Nanobody mutations against a Thermomonosporaceae YjbR protein

The target is a YjbR protein from Thermomonosporaceae, possibly a single domain of it: MVSDRRVGYLEALERELDTRGLVARVVRTRSGPAFLRVVNPEAASLAEDVTCAPVPETADHYFWWSWGERMHRVDDVGGAALKLAHVLQPLGGAGAAPGGREHSAAS

The starting nanobody, numbered sequentially along its chain, is: QLQLVESGGGLVQAGGSMRLSCAASGSSDYYTTGWHRQAPGKQRELVAAIFFETTYYDDSVKGRFTISRDNTKNTVYLQMNSLKVEDTAVYYCARHDIPEGLKIYWGQGTQVTVSS

Predicted complex (target, then binder):
């Protein structure tokens, strides 16, 4: 069983985003899934959390947006990085996510 | 088996407030919980979502709705303030399962009716 496979895909995306000037960090949690936090350092309010999970039909792994929508296949980290760069642009990147993202206070 | 139980819906006057709850039974790790709504004759739309501390809101509800999570009760809330007649819909809780195969689990739905 490949229990670290999801983290490996997130780390590959992390490395790709670094080459594109986005700050990314894999966050490990005690009881929940690992995820990749991506921040545009030139617009710190623009951030996104990316997870990695298989689809039900084939067990193929995808990157997923924080709101639950499928983003991109994991074997194309360049494509995934482009989508994140587009969404996290200060000019309100086209089409990938509705509206901006808000960090809530602790509940 | 994972079950989602929505509660808190009902009738409220425009300008009023209401809090919806989505309680999960069973033990399973989830990475996103979302609230969706469906008005008669319209498609179901995502209203708000929460992943750990990261939240998402549709533009139509920003500043009026707040999604939050109580980890001790395995429950997600949707606080709805300044309600409008156009918020009238059946509200559904949805969770994404992380085990093998990502699945979306839906609750039964709770009716929210906003009267003018």
């Amino acid at each position: 069983m490949v229990s670290d496979r999801r983290v490996g895909y997130l780390e590959a995306l992390e490395r790709e985003l670094d080459t594109r000037g986005l700050v990314a960090r894999v966050v490990r949690t005690r009881s929940g899934p690992a995820f990749l936090r991506v921040v545009n350092p030139e617009a710190a309010s623009l951030a996104e959390d990316v997870t990695c999970a298989p689809v039900p039909e084939t067990a193929d792994h995808y990157f997923w947006w924080s709101w639950g929508e499928r983003m991109h296949r994991v074997d194309d980290v360049g494509g995934a990085a482009l989508k994140l760069a587009h969404v996290l642009q200060p000019l309100g990147g086209a089409g990938a996510a509705p509206g901006g993202r808000e960090h809530s206070a602790a509940s | 088996q994972l079950q989602l139980v929505e509660s808190g819906g009902g009738l409220v006057q425009a300008g009023g407030s209401m809090r919806l709850s989505c309680a999960a039974s069973g033990s399973s790790d989830y990475y996103t919980t979302g609230w969706h709504r469906q008005a008669p004759g319209k498609q179901r739309e995502l209203v708000a979502a929460i992943f750990f501390e990261t939240t998402y809101y549709d533009d139509s509800v920003k500043g009026r709705f707040t999604i939050s999570r109580d980890n001790t009760k395995n429950t997600v809330y949707l606080q709805m303030n300044s309600l409008k007649v156009e918020d009238t819909a059946v509200y559904y809780c949805a969770r994404h399962d992380i085990p093998e195969g990502l699945k979306i689990y839906w609750g039964q739905g709770t009716q929210v009716t906003v009267s003018s």

All structures and binding effects here are computed estimates, and none has been tested at the bench.

1. With serine in place of Thr54 and valine in place of His96, affinity declines in silico relative to the start. In the starting binder, CDR2's Thr54 hydrogen-bonds to target Asp49 and rests against Ser66, while CDR3's His96 meets target Gly68. The variant cannot be placed reliably, and neither mutation can be blamed alone.

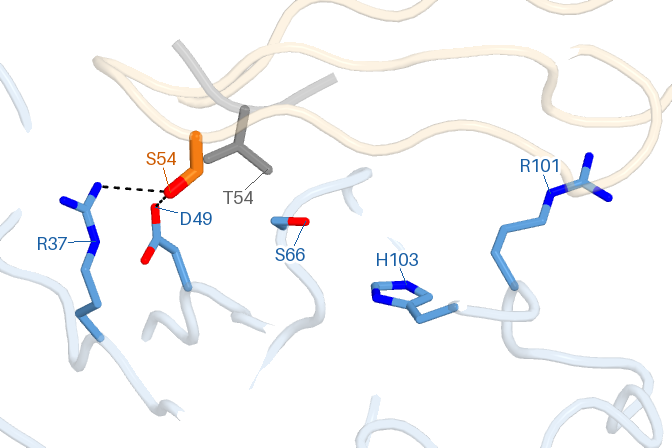
Serine in place of Thr54, with the old side chain gray, the new one orange, and target residues including Asp49 and Ser66 blue. Only one of the repeated predictions is pictured each time, with dashes for its possible hydrogen bonds; some don't hold up in repeat predictions, and the text doesn't count them.

2. Once tyrosine is in place of Thr54, the predicted interaction is undermined. No dependable binding geometry emerges. A large ring probably fits poorly where threonine's short side chain bonds to target Asp49.

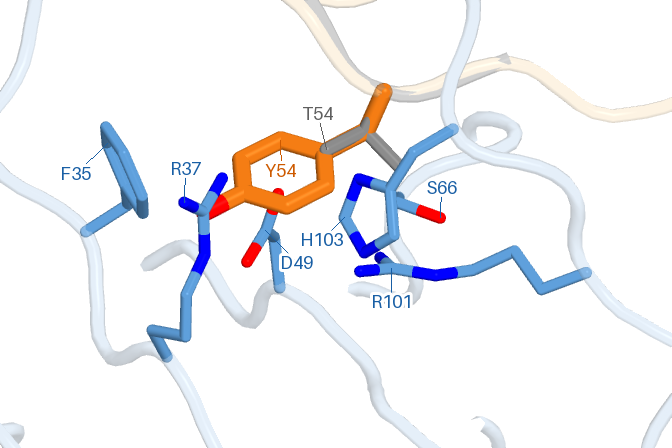
Tyrosine in place of Thr54, overlaid on the earlier pose near target Arg37, Asp49 and Ser66.

3. Aspartate in place of Pro99 is predicted to benefit binding and is carried forward. This CDR3 proline grazes target Arg6 and Pro54, whereas aspartate grazes Arg6, Gly32 and Pro33. Binder Leu102 gains contact with target Ala53, and binder Phe52 loses target Thr29 in this model. Attraction to the arginine may help, but such light contacts don't settle the cause.

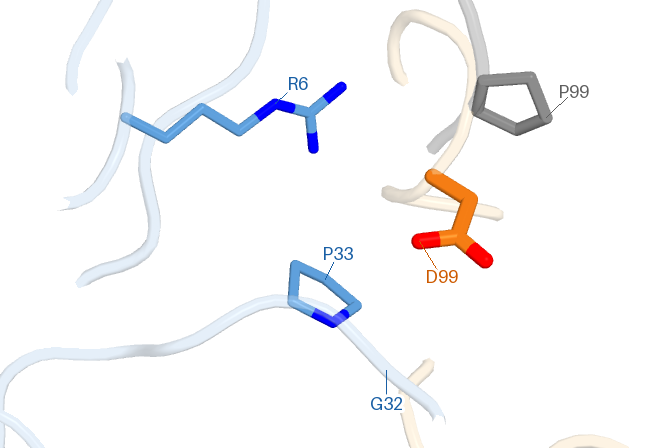
Aspartate in place of Pro99, near target Arg6, Gly32 and Pro33.

4. Arginine in place of Tyr56 lowers computed affinity relative to the running best. The CDR2 tyrosine lies against target Trp67 and Arg101 and hydrogen-bonds to the latter. The variant's placement is uncertain, but trading an aromatic ring for a positive charge beside another arginine looks unfavorable.

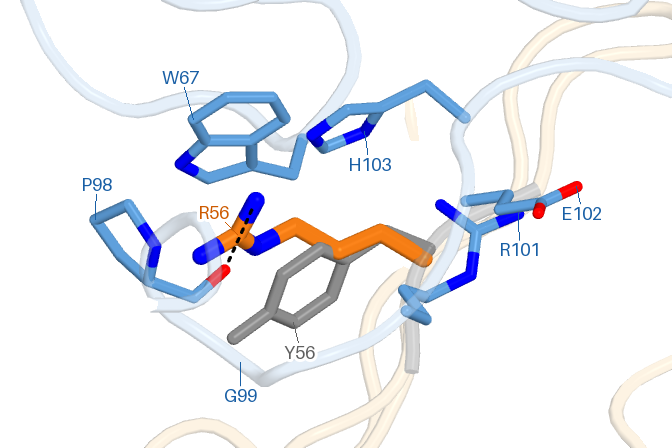
Arginine in place of Tyr56, near target Trp67 and Arg101.

5. Once glutamine is in place of Thr32, the modeled interaction is severely undermined. This CDR1 threonine hydrogen-bonds to the backbone of target Ser66 and presses against Trp67. Glutamine may be too long for that arrangement, though there is no trustworthy pose to check.

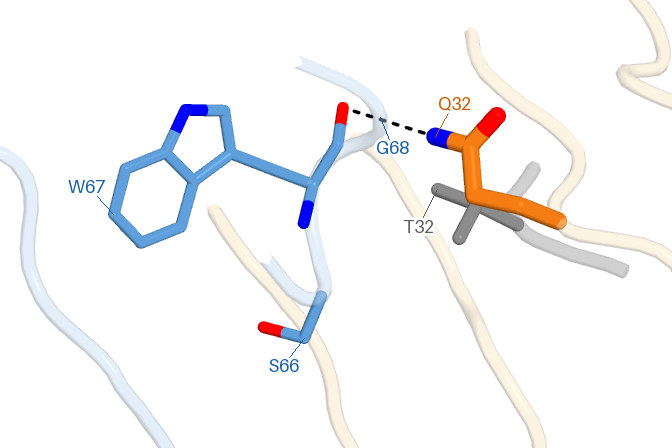
Glutamine in place of Thr32, beside target Ser66, Trp67 and Gly68.

6. Applied to this binder, valine in place of Leu102 is predicted to be highly beneficial, giving a new running best. The CDR3 leucine contacts target Ala53 and Trp64. Valine keeps Trp64 and adds a main-chain hydrogen bond with target Pro54, while binder Ile98 picks up Ala53. The shorter side chain plausibly lets the loop settle closer.

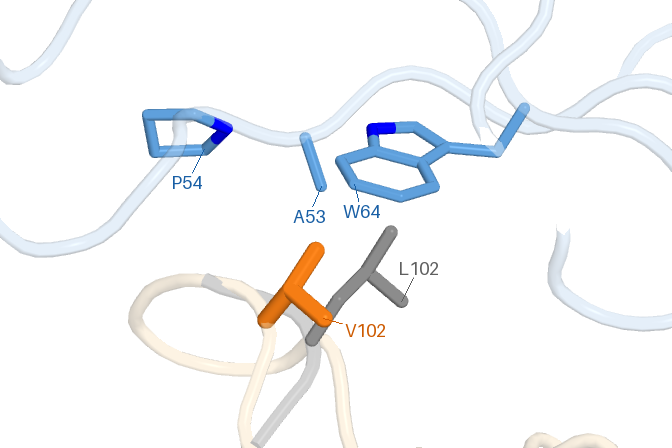
Valine in place of Leu102, with target Ala53, Pro54 and Trp64.

7. With leucine in place of Phe52 and tryptophan in place of Tyr57, both in CDR2, affinity falls sharply in silico. Leucine keeps phenylalanine's contact with target Phe35 but not Thr29. Where tyrosine only brushes target Glu102, tryptophan lies along Gly100 to Glu102, and CDR2 gains backbone hydrogen bonds to that tail. Binder Ile98 loses target Ala53. Added contacts evidently don't guarantee improvement, though this step cannot separate the mutations.

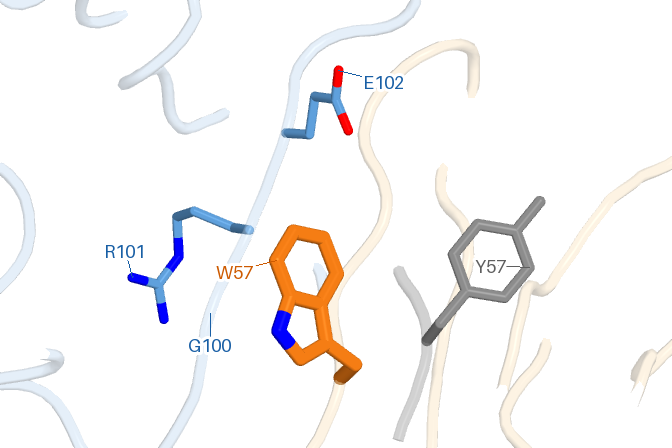
Tryptophan in place of Tyr57, with target Gly100, Arg101 and Glu102.

8. Once arginine is in place of Phe52 and glutamate in place of Lys103, the predicted interaction is much weaker. The complex becomes poorly defined. Binder Phe52 normally sits against target Thr29 and Phe35, while CDR3's Lys103 has no persistent partner, so losing the ring is a plausible but unproven cause.

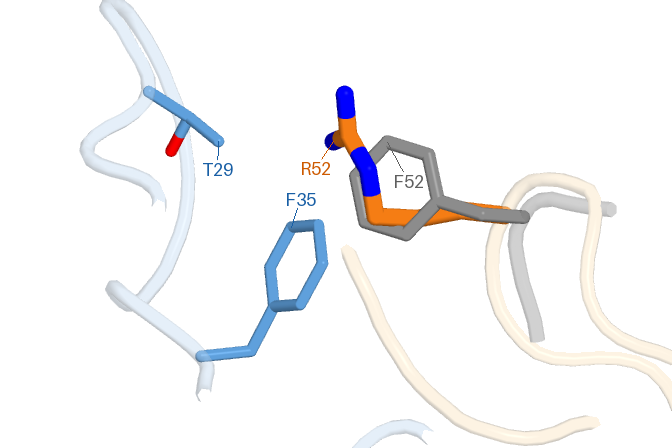
Arginine in place of Phe52, near target Thr29 and Phe35.

9. Phenylalanine in place of Ala49 is predicted to be very detrimental to binding. Alanine's methyl group, at the start of CDR2, already touches target Trp67, which probably leaves no room for a ring. The variant finds no convincing bound position.

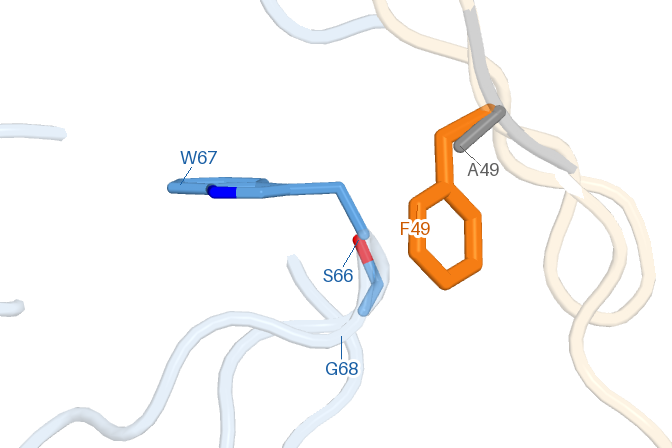
Phenylalanine in place of Ala49, overlaid on the earlier pose beside target Trp67.

10. In silico, serine in place of Thr32 drops affinity far below the running best. Serine retains the hydrogen bond to target Ser66 but loses the packing against Trp67, and binder Ile98 loses target Ala53. This suggests that the hydroxyl is insufficient without threonine's methyl group.

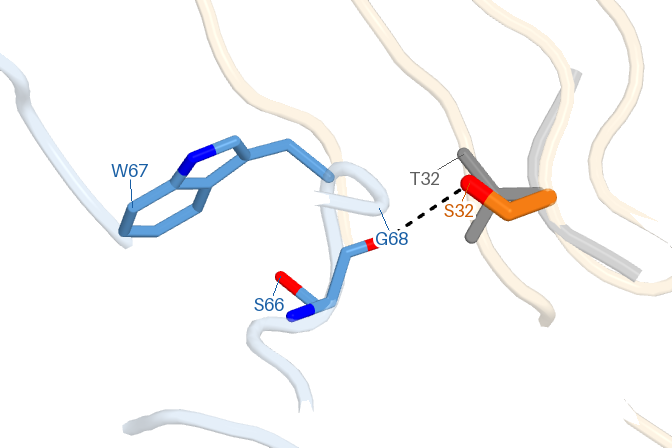
Serine in place of Thr32, beside target Ser66, Trp67 and Gly68.

11. Once glutamine is in place of Tyr30 and tryptophan in place of Ala49, the modeled interaction is greatly weakened. In the running best, CDR1's Tyr30 covers target Thr29 and Gly32, and Ala49 meets target Trp67. The variant has no reliable pose. Crowding at position 49 would agree with step 9, but losing the tyrosine could also contribute.

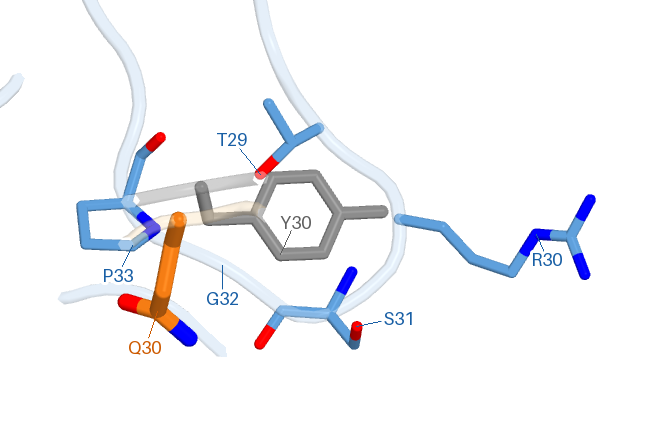
Glutamine in place of Tyr30, overlaid on the earlier pose along target Thr29 to Pro33.

12. Applied together, leucine in place of Thr32 and serine in place of Thr55 are predicted to be strongly detrimental. Leucine's side chain cannot reproduce the hydrogen bond to target Ser66 and may crowd Trp67. CDR2's Thr55 normally pairs its backbone with that of target Ser104. The new geometry is too uncertain to interpret.

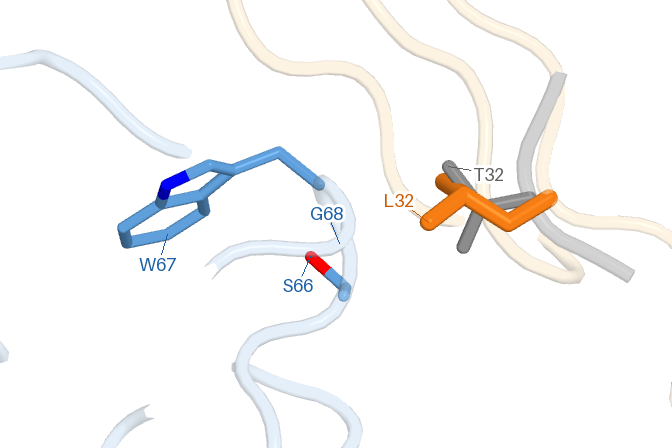
Leucine in place of Thr32, overlaid on the earlier pose beside target Ser66 and Trp67.

13. With only serine in place of Thr55, computed affinity declines. The backbone bond to target Ser104 gives way to a glancing contact with Glu102, although binder Tyr56 gains target Gly99. Threonine's branching may help keep the backbone extended. The larger loss in step 12 suggests that the leucine there carries its own cost.

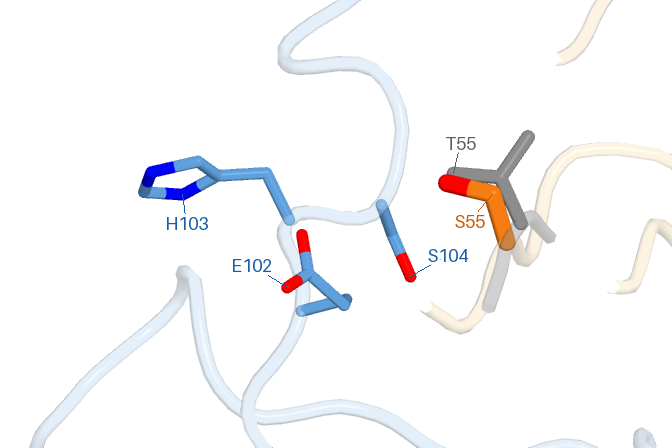
Serine in place of Thr55, near target Glu102, His103 and Ser104.

14. Once threonine is in place of Val102, the predicted interaction weakens. Contact with target Trp64 survives, but the backbone bond to Pro54 disappears, and binder Tyr30 loses target Thr29. Since the side chains have similar shapes, polarity in a nonpolar spot is the likely problem.

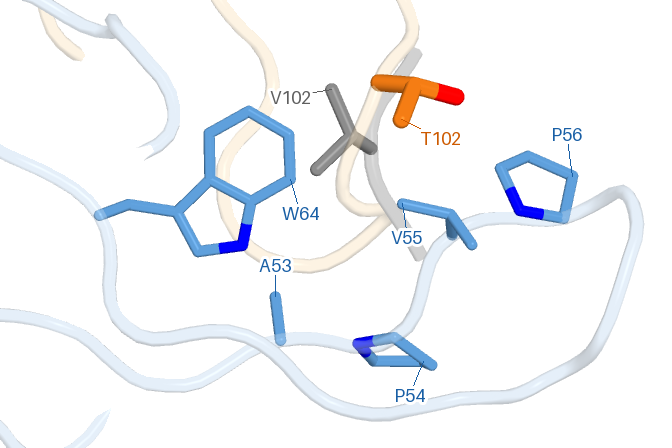
Threonine in place of Val102, with target Ala53, Pro54 and Trp64.

15. Isoleucine in place of His96 with tryptophan in place of Ile98 is predicted to be beneficial, and both CDR3 mutations are kept. Ile98 contacts target Pro33, Thr51 and Ala53. Tryptophan spans Thr51, Ala53, Trp64 and Gly68, retaining the backbone hydrogen bond to target Arg6, while binder Asp99 takes over Pro33. Ile96 only skims target Gly68, where histidine rested, and binder Thr54 loses target Ser66. The broad indole may explain the gain, but neither mutation is tried alone.

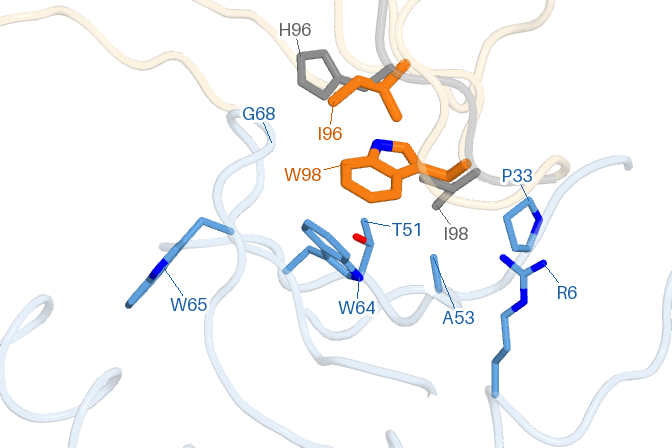
Tryptophan in place of Ile98 and isoleucine in place of His96, near target Thr51, Ala53, Trp64 and Gly68.

16. With phenylalanine in place of Trp98, affinity in silico is on par with the running best, which keeps its tryptophan. The variant loses target Gly68 but holds Arg6, Thr51, Ala53 and Trp64, and binder Tyr30 gains a hydrogen bond to the backbone of target Ala34. A smaller aromatic ring appears sufficient.

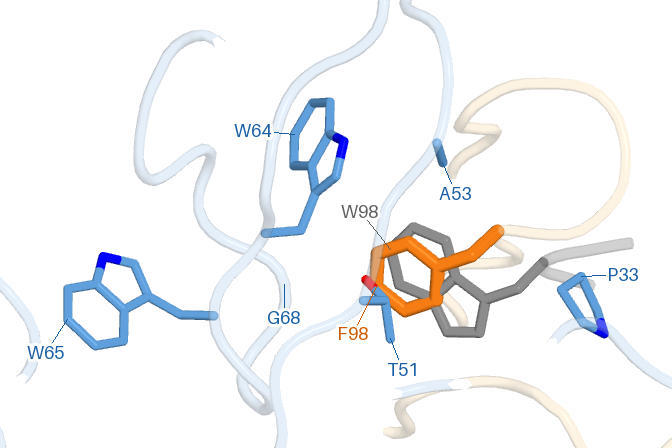
Phenylalanine in place of Trp98, near target Thr51, Ala53, Trp64 and Gly68.

17. Once histidine is in place of Thr54, the modeled interaction is badly undermined. Like threonine, histidine hydrogen-bonds to target Asp49, and it adds packing against Arg37, Glu48 and Asp49, while binder Asp99 loses target Pro33. These contacts don't explain so large a drop.

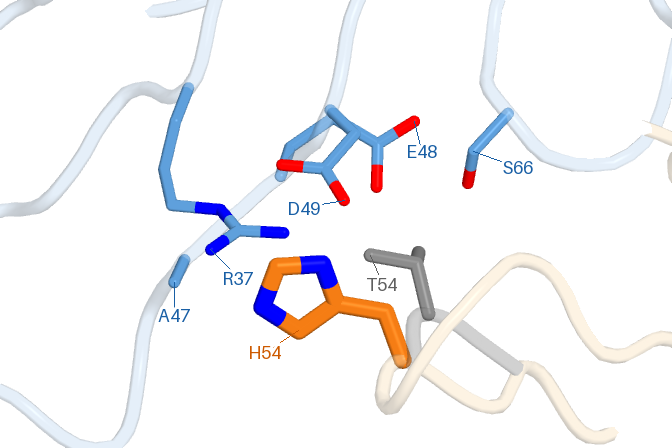
Histidine in place of Thr54, near target Arg37, Glu48 and Asp49.

The best design overall comes from step 15, carries Ile96, Trp98, Asp99 and Val102, and is predicted to bind far better than the start: QLQLVESGGGLVQAGGSMRLSCAASGSSDYYTTGWHRQAPGKQRELVAAIFFETTYYDDSVKGRFTISRDNTKNTVYLQMNSLKVEDTAVYYCARIDWDEGVKIYWGQGTQVTVSS

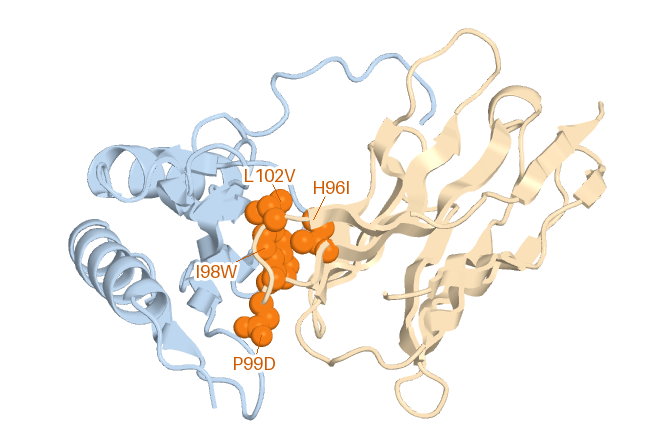
The final complex, with the target pale blue, the binder pale orange, and side chains that differ from the start as orange spheres.

The predictions favor a binder that fits closely around target Trp67, using Thr32, framework Leu46, Ala49 and Tyr56. Position 32 appears to need both threonine's hydroxyl and its methyl, position 49 a small side chain, and position 56 its aromatic ring. Binder Phe51 and Phe52 cover target Phe35, Tyr30 lies along target Ser31 to Pro33, and Glu53 forms a salt bridge with target Arg37, though none of these is varied alone. Threonine is preferred at 54, where it bonds to target Asp49, and at 55.

In CDR3, the models favor an aromatic residue at 98 over target Thr51, Ala53 and Trp64, accompanied by Ile96, with aspartate at 99 near target Arg6 and a compact, nonpolar valine at 102 against Trp64. They argue against rings at 49 or 54, longer side chains at 32, serine at 32 or 55, arginine at 56, and a polar group at 102.